The binder, a 64-residue minibinder, covered a surface formed by a long helix, a neighbouring strand, and the end of a second helix with its following loop. This surface belonged to a TNase-like domain-containing protein from Alphaproteobacteria.

Target sequence: MICAAGFAGNLMSGADHVSGGDKESIPGPIAASVVEVTDGDTLVVRAYIWLDHEVETRVRLDGIDTPELKGGCEKEKRLARLSRDFVISWVKDRKIVLTDIKYDKYARRVIARVKTPAGEDLGQALIAAANARPYAGGKRQPWC

Starting binder sequence: SEAELDASGGAYRRDEPDSRRQALRRYERAAAELRRDGSPDAREDLRMLERGIRMLRRLIAAEQ

Co-folded model of the target and the binder:
Amino acid sequence: MICAAGFAGNLMSGADHVSGGDKESIPGPIAASVVEVTDGDTLVVRAYIWLDHEVETRVRLDGIDTPELKGGCEKEKRLARLSRDFVISWVKDRKIVLTDIKYDKYARRVIARVKTPAGEDLGQALIAAANARPYAGGKRQPWC
Amino acid sequence: SEAELDASGGAYRRDEPDSRRQALRRYERAAAELRRDGSPDAREDLRMLERGIRMLRRLIAAEQ
């Protein structure tokens, strides 16, 4: 029998607070809909966290780097607009899920993968279309 | 369908029927510029852009 401990309630569990160790990562999948595409690697989504509950949050696509809209040269700015256009087209009228969700407290957003329910990954689609590069942190490669 | 311009300059345009076609036109313009350039770097960028064009065309065709 699986206990519904996650919904066991908001007891005044006066013993201890919920451990903060698990607050930084949620594997998903969490269903969401896109509210806004800010640029090639940043979206605003409405995540459906529980039945009729939802949260609106900014999502940074995990593991990729895209050109910046305020880039240092016209090539970068053009590529940034193309990346954004691609994301808009890719997500339009589609259901998405968020997976591997992490909180980025410095930017007040989450970092996650965005996929269709069938498993198509937006970040991988961007890389395949030359609109993004793999990125694991550290120094970014130039777009100019 | 209606041809509406996105007042926010390209931000997400929910329910805009032409957004995919607008994106495709922009991709095609960029590809044409890369073809005229002809350099090795431009040719490599063009191959990748052509994947984006194929993806956009499939998305548009699926609307039909």

All structures, and all judgements of whether a mutation strengthened, weakened or maintained binding, were computed rather than measured. Each candidate was made by mutating the best binder so far, called the template, and was compared with it.

## Candidate 1: R20Y

In binder helix 2, R20 lay against target S89 and K92 and hydrogen-bonded to their backbones. R20Y brought a large predicted loss, and no reliable pose emerged. Tyrosine probably could not reproduce the bonds that arginine's flexible, donor-rich side chain offered to backbone carbonyls.

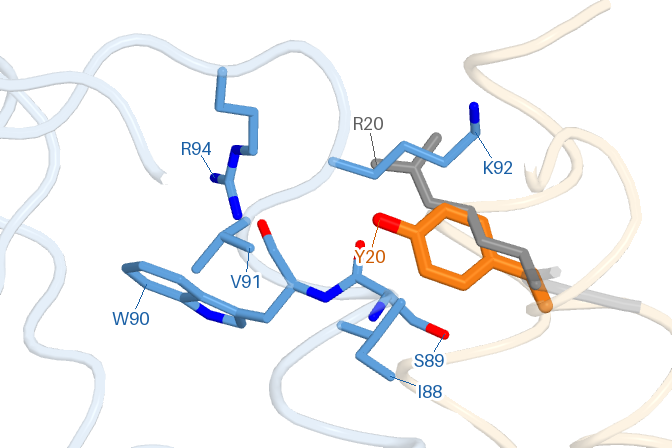
R20Y is overlaid on the template's pose, with the old side chain gray, the new one orange, and target residues, including S89 and K92, blue. Here and below, any dashes link polar atoms that lie close in one sampled model; only those that persist from model to model count as bonds in the text.

## Candidate 2: L59T

L59T shortened a helix 3 leucine that rested on target S89. Predicted affinity fell sharply, and the binder could not be placed with confidence. Threonine, being polar and β-branched, may have weakened both the packing and the helix.

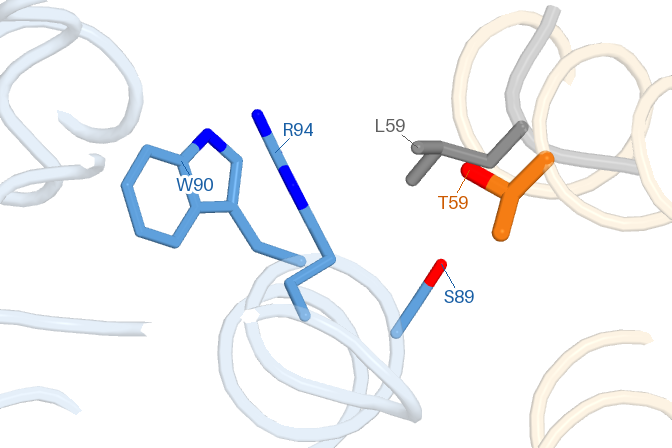
L59T is shown with target S89, W90 and R94.

## Candidate 3: Y12F, R20Y, L49V

R20Y was combined with mutations of loop residue Y12, which contacted target V35, E36, V37 and I88, and helix 3 residue L49, which grazed target L82 and A129. The candidate ranked far lower and had no dependable pose. R20Y alone could account for this, so little was learned about the other two.

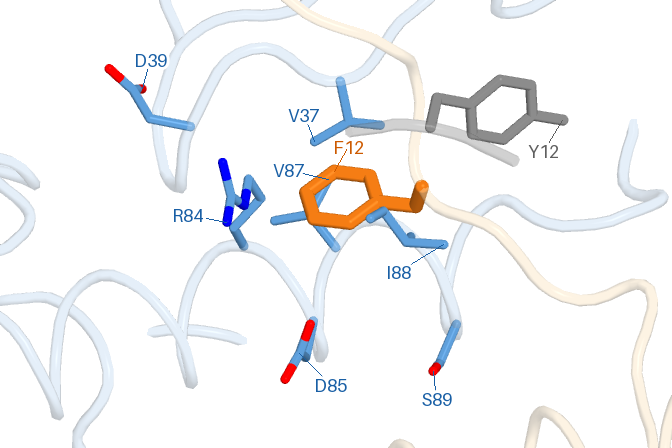
Y12F is overlaid on the template's pose near target V37, R84 and I88.

## Candidate 4: M48Y, L59H

Both mutations lay in helix 3, where M48 touched target A130 and L59 touched target S89. The candidate was expected to be a much weaker binder, and its placement was uncertain. Rigid, partly polar rings may have fitted worse than flexible nonpolar chains, though the two effects were not separated.

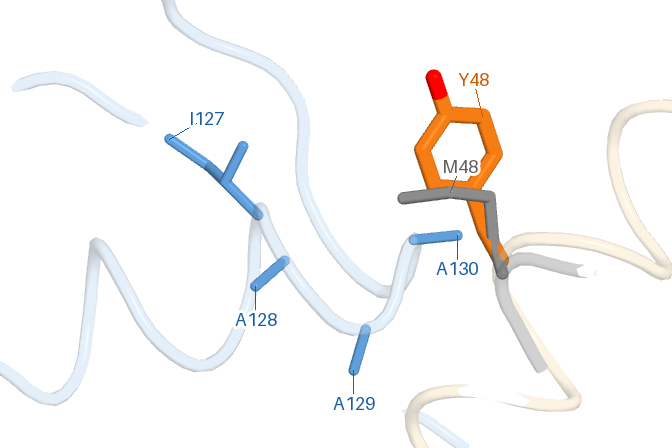
M48Y appears beside target I127 to A130.

## Candidate 5: A11T, R14M, D18P

Three residues changed in the binder loop: A11, which brushed target V37, and R14 and D18, which had no lasting target contact. Predicted affinity rose, and this candidate became the template.

T11 met target E36, and P18 met target I88. M14 settled among target V34, V35, V37, I88 and K92. Main-chain hydrogen bonds joined binder M14 to target V35 and binder Y12 to target V37, although helix 2 gave up some packing. The gain probably came from pairing the loop with the strand while covering nonpolar side chains, but no single mutation could be credited.

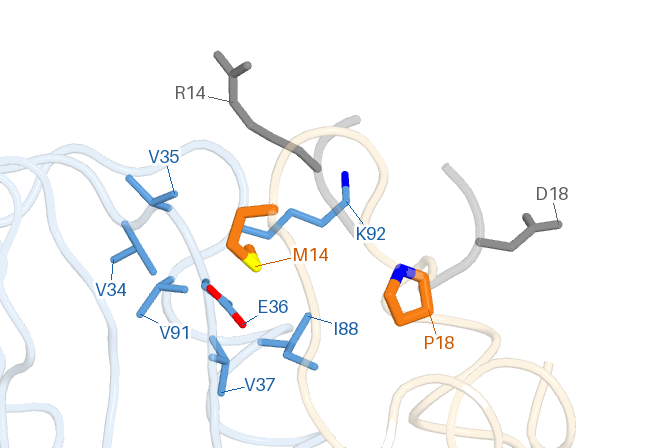
R14M and D18P are shown with target V34 to V37, I88 and K92.

## Candidate 6: L5E, L59K

Charged residues replaced L5 in helix 1, which had no steady partner on the target, and L59, which lay on target S89. A large predicted loss followed, without a trustworthy pose. Lysine may have been ill suited to the vicinity of target W90 and the positive R94, although L5E could also have contributed.

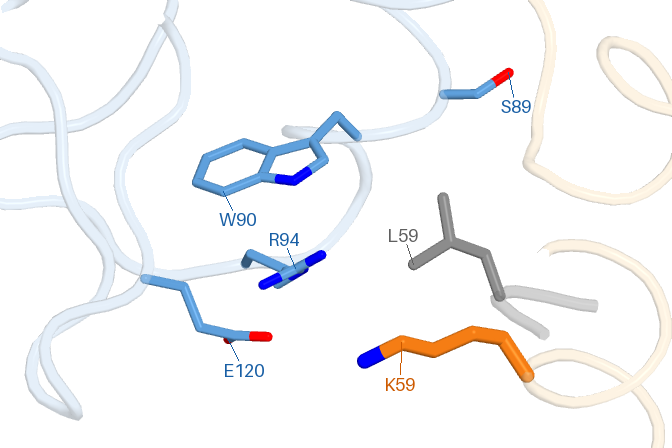
L59K is overlaid on the template's pose near target S89, W90 and R94.

## Candidate 7: Y27W

Y27, in helix 2, leaned on target L82 and hydrogen-bonded to its backbone and to target N131. With Y27W, predicted affinity was far lower. W27 contacted target D85 and F86 but made neither bond, and binder M55 lost target A125 and A129. The site seemed to need the tyrosine hydroxyl more than a larger ring.

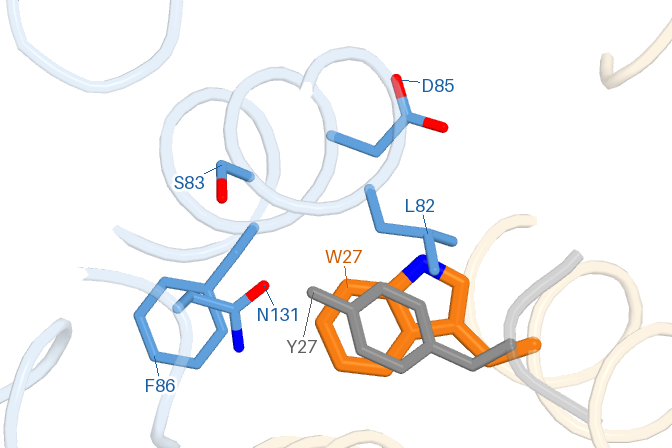
Y27W is drawn with target L82, D85, F86 and N131.

## Candidate 8: A23N, L59Y

The mutations enlarged A23 in helix 2, which scarcely reached target D85 and S89, and L59, which contacted the same serine. The candidate ranked far lower. N23 hydrogen-bonded to target S89 and the D85 backbone, Y59 lay against target F86 and W90, and binder L49 lost target L82. These mostly added contacts did not explain the loss, although burying polar groups may have been costly.

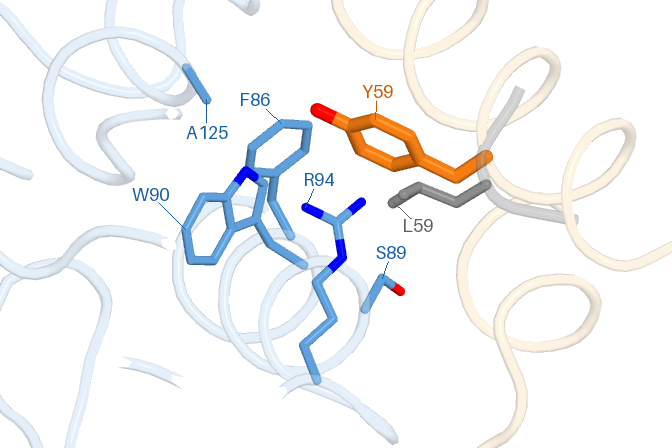
L59Y is shown with target F86, S89 and W90.

## Candidate 9: L5I, L59F

Here L5, which made no regular target contact, and L59, on target S89, were exchanged for other nonpolar residues. Predicted affinity fell. I5 remained unengaged, while F59 touched target F86, S89 and W90. The ring may have fitted less comfortably than leucine despite its wider reach, but an effect of isoleucine on helix 1 was not excluded.

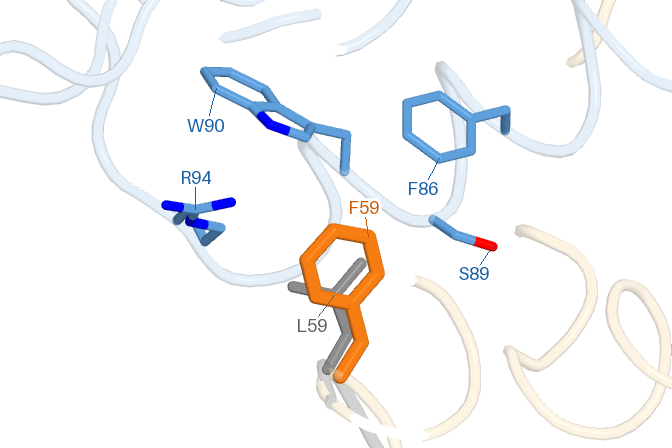
L59F appears beside target F86, S89 and W90.

## Candidate 10: Y12F, M14V

Both mutated loop residues bonded to the target strand through their backbones. Y12 also touched target R84 and I88, and M14 covered the patch around target V35 and I88. The predicted loss was large.

The pose shifted and both strand bonds disappeared, leaving F12 against target R84 and V14 only skimming it. Valine was plausibly too short to anchor the loop, although M14V was not tested alone.

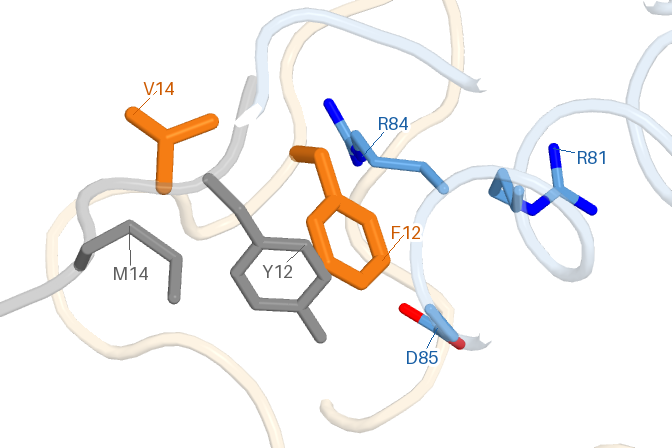
M14V and Y12F are shown near target R81, R84 and D85, with the old binder overlaid on the new pose.

## Candidate 11: A23I

A23I extended the helix 2 alanine that only grazed target D85 and S89. It produced a large predicted gain and was carried into the template. I23 pressed against target D85 and I88, probably filling a gap between the helices with nonpolar bulk. This apparently outweighed a new close approach between the like charges of binder R26 and target R84.

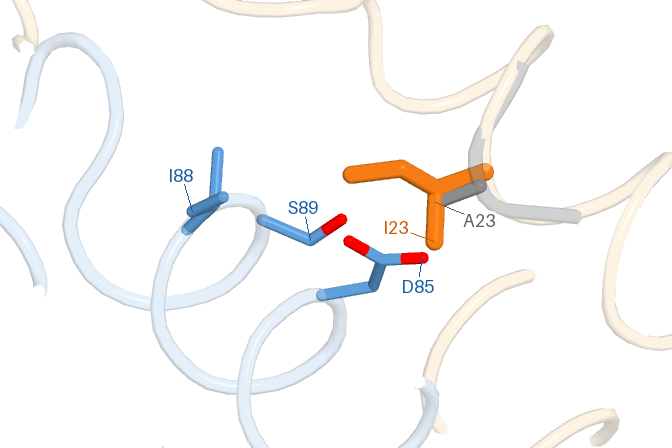
A23I is drawn with target D85, I88 and S89.

## Candidate 12: Y27I, L56E

This pair replaced Y27, which bonded to target L82 and N131, and helix 3 residue L56, which rested on target F86. The candidate was expected to bind much more weakly and yielded no reliable pose. Either removing the hydroxyl or placing a charge against an aromatic ring could have been responsible.

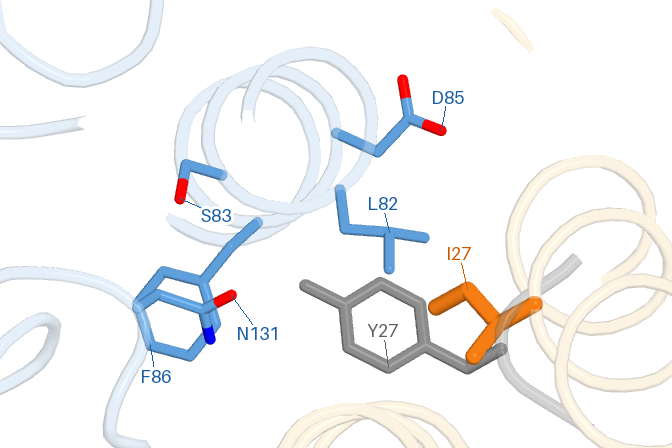
Y27I is shown with target L82, F86 and N131.

## Candidate 13: Y12F, D45E

Y12F removed the hydroxyl from a residue touching target R84 and I88, and D45E lengthened a helix 3 residue salt-bridged to target K75. The candidate ranked higher and became the template.

F12 retained target I88 and the backbone bond to target V37. E45 paired with target R78 and lay against L79. Binder M48 also reached that leucine, and binder L5 engaged target R84 and D85, while binder L59 left target S89. The longer acid may have seated helix 3 better, but neither mutation was isolated.

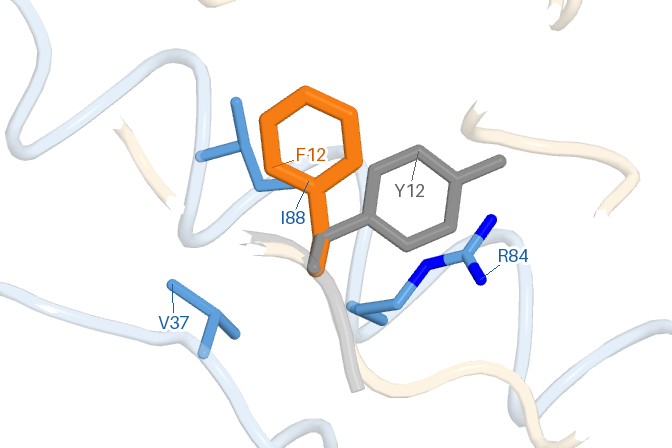
Y12F appears with target V37, R84 and I88.

## Candidate 14: P18G, I23P

The mutations replaced P18 and I23, which both contacted target I88, with I23 also touching target D85 and S89. Predicted affinity dropped steeply. G18 merely brushed target K92, while P23 kept target D85 and S89, so neither covered I88. Glycine may also have loosened the loop, and proline, lacking an amide hydrogen, may have strained helix 2.

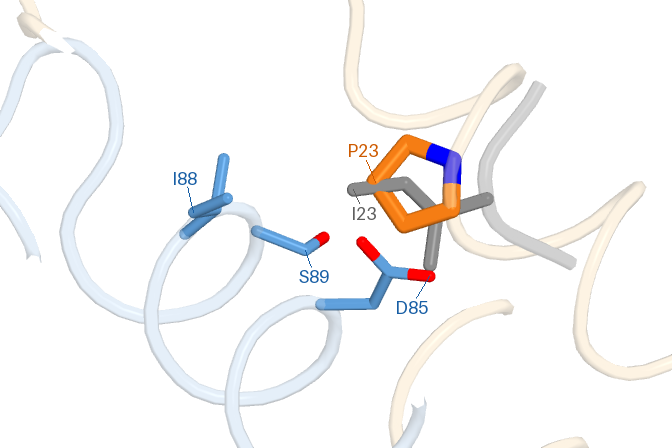
I23P is shown with target D85, I88 and S89.

## Candidate 15: F12H, P18E

Polar residues replaced F12 and P18, two loop positions resting on target I88. The result was a large predicted loss. H12 preserved that contact and the bond to target V37, whereas E18 only skimmed target K92, and binder L5 and P17 lost their contacts. The resemblance to candidate 14 suggested a role for the proline, although histidine's polarity may also have mattered.

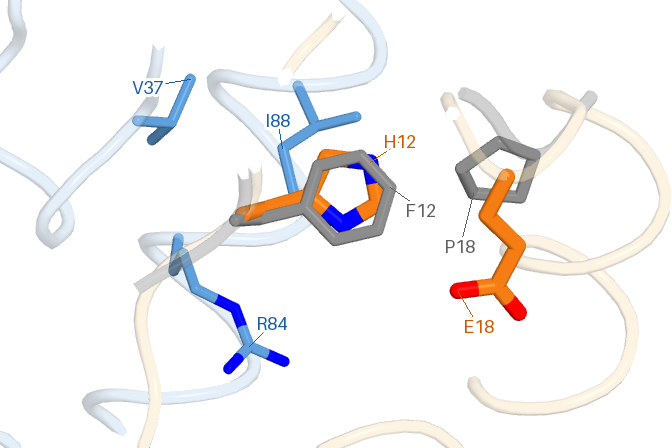
F12H and P18E are drawn with target V37, R84 and I88.

## Candidate 16: E45Y

E45Y replaced the glutamate that paired with target R78 and touched L79. Predicted affinity was much lower. Y45 instead lay against target K75 and hydrogen-bonded to it, and binder M48 lost target L79. A neutral hydrogen bond was probably a poor substitute for a salt bridge on this positively charged stretch.

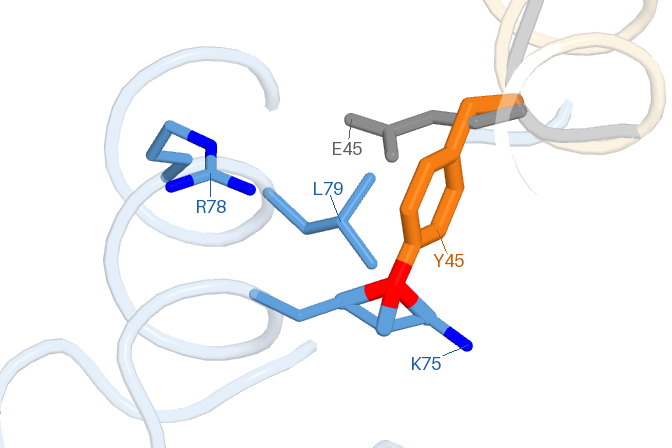
E45Y appears beside target K75, R78 and L79.

## Candidate 17: F12M

F12M altered the loop residue that covered target I88 and bonded to the backbone of target V37. Predicted affinity was essentially unchanged, and the template was retained. M12 kept both interactions, suggesting that a sizeable nonpolar side chain sufficed without a ring.

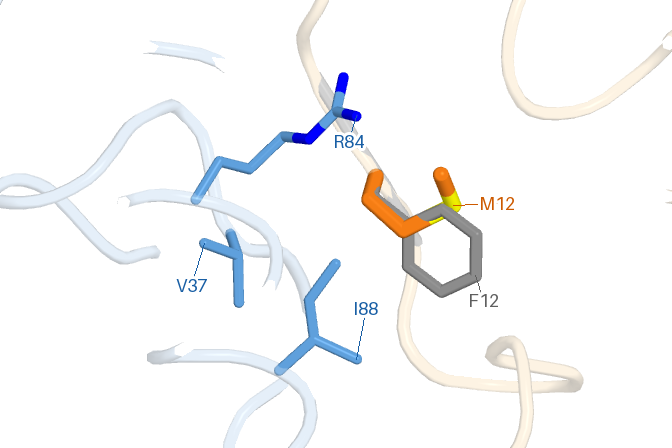
F12M is shown with target V37, R84 and I88.

## Candidate 18: L5Q, E45Y, M55I

Before mutation, L5 engaged target R84 and D85, E45 paired with target R78, and M55 in helix 3 lay among target F86, A125, A128 and A129. The candidate ranked far lower. Q5 disengaged, Y45 again turned to target K75, and I55 no longer reached target A125. E45Y alone had caused a large predicted loss, so the cost of the others remained unclear.

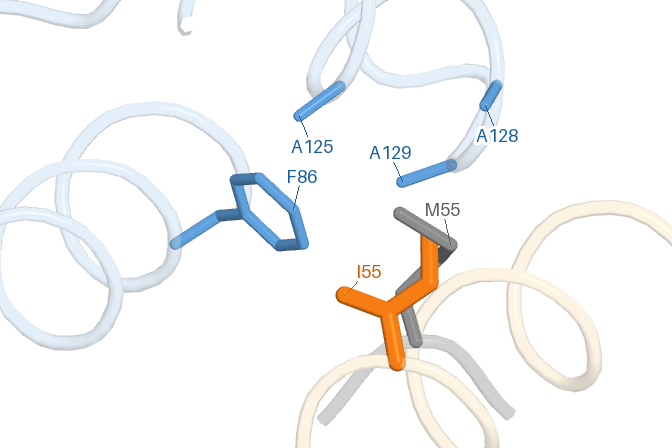
M55I is drawn with target F86, A125, A128 and A129.

## Candidate 19: F12Y, R20W

F12Y restored tyrosine at the loop position touching target I88, while R20W replaced the arginine bonded to the backbones of target S89 and K92, close to target R94. Predicted affinity fell greatly, and the pose was uncertain. As with R20Y, losing arginine's hydrogen bonds was the likelier cause, despite any relief of charge repulsion.

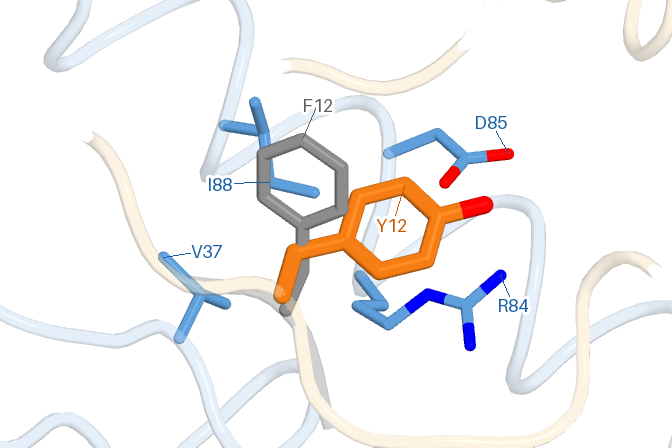
F12Y is overlaid on the template's pose near target V37, R84 and I88.

## What the predictions favored

Candidate 13 was the best design and ranked far above the start. It carried A11T, Y12F, R14M, D18P, A23I and D45E, and its interface was predicted with confidence.

Final binder sequence: SEAELDASGGTFRMDEPPSRRQILRRYERAAAELRRDGSPDAREELRMLERGIRMLRRLIAAEQ

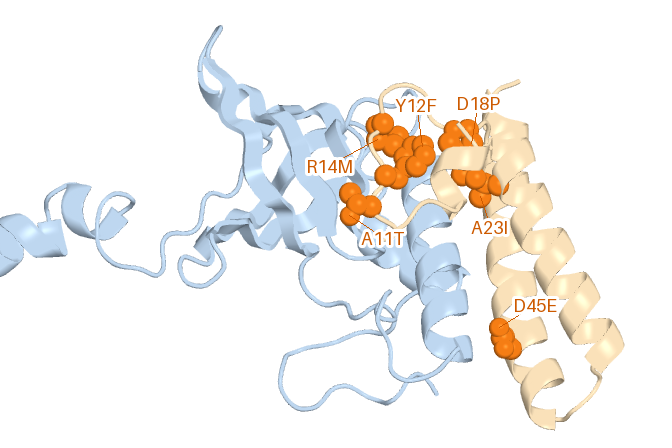
The final complex is shown with the target pale blue, the binder pale orange, and side chains differing from the start as orange spheres.

The predictions favored a binder loop paired through its backbone with target V35 and V37, and nonpolar side chains gathered around target I88. These were phenylalanine or methionine at binder position 12, methionine at 14, proline at 18 and, from helix 2, isoleucine at 23, the only mutation to give a predicted gain on its own.

Along the long target helix, they favored specific polar partners: arginine at binder position 20 for the S89 and K92 backbones, tyrosine at 27 for the L82 backbone and nearby N131, and glutamate at 45 for R78. Binder M55, L56 and L59 supplied nonpolar cover around target F86 and W90, and every candidate that replaced L59 ranked lower.

The predictions disfavored aromatic residues at binder positions 20 and 45, tryptophan at 27 and threonine at 59. Combined mutations also argued, less firmly, against shortening M14, replacing P18, putting proline at 23 or placing a charge at 56. Added contacts alone did not ensure higher predicted affinity.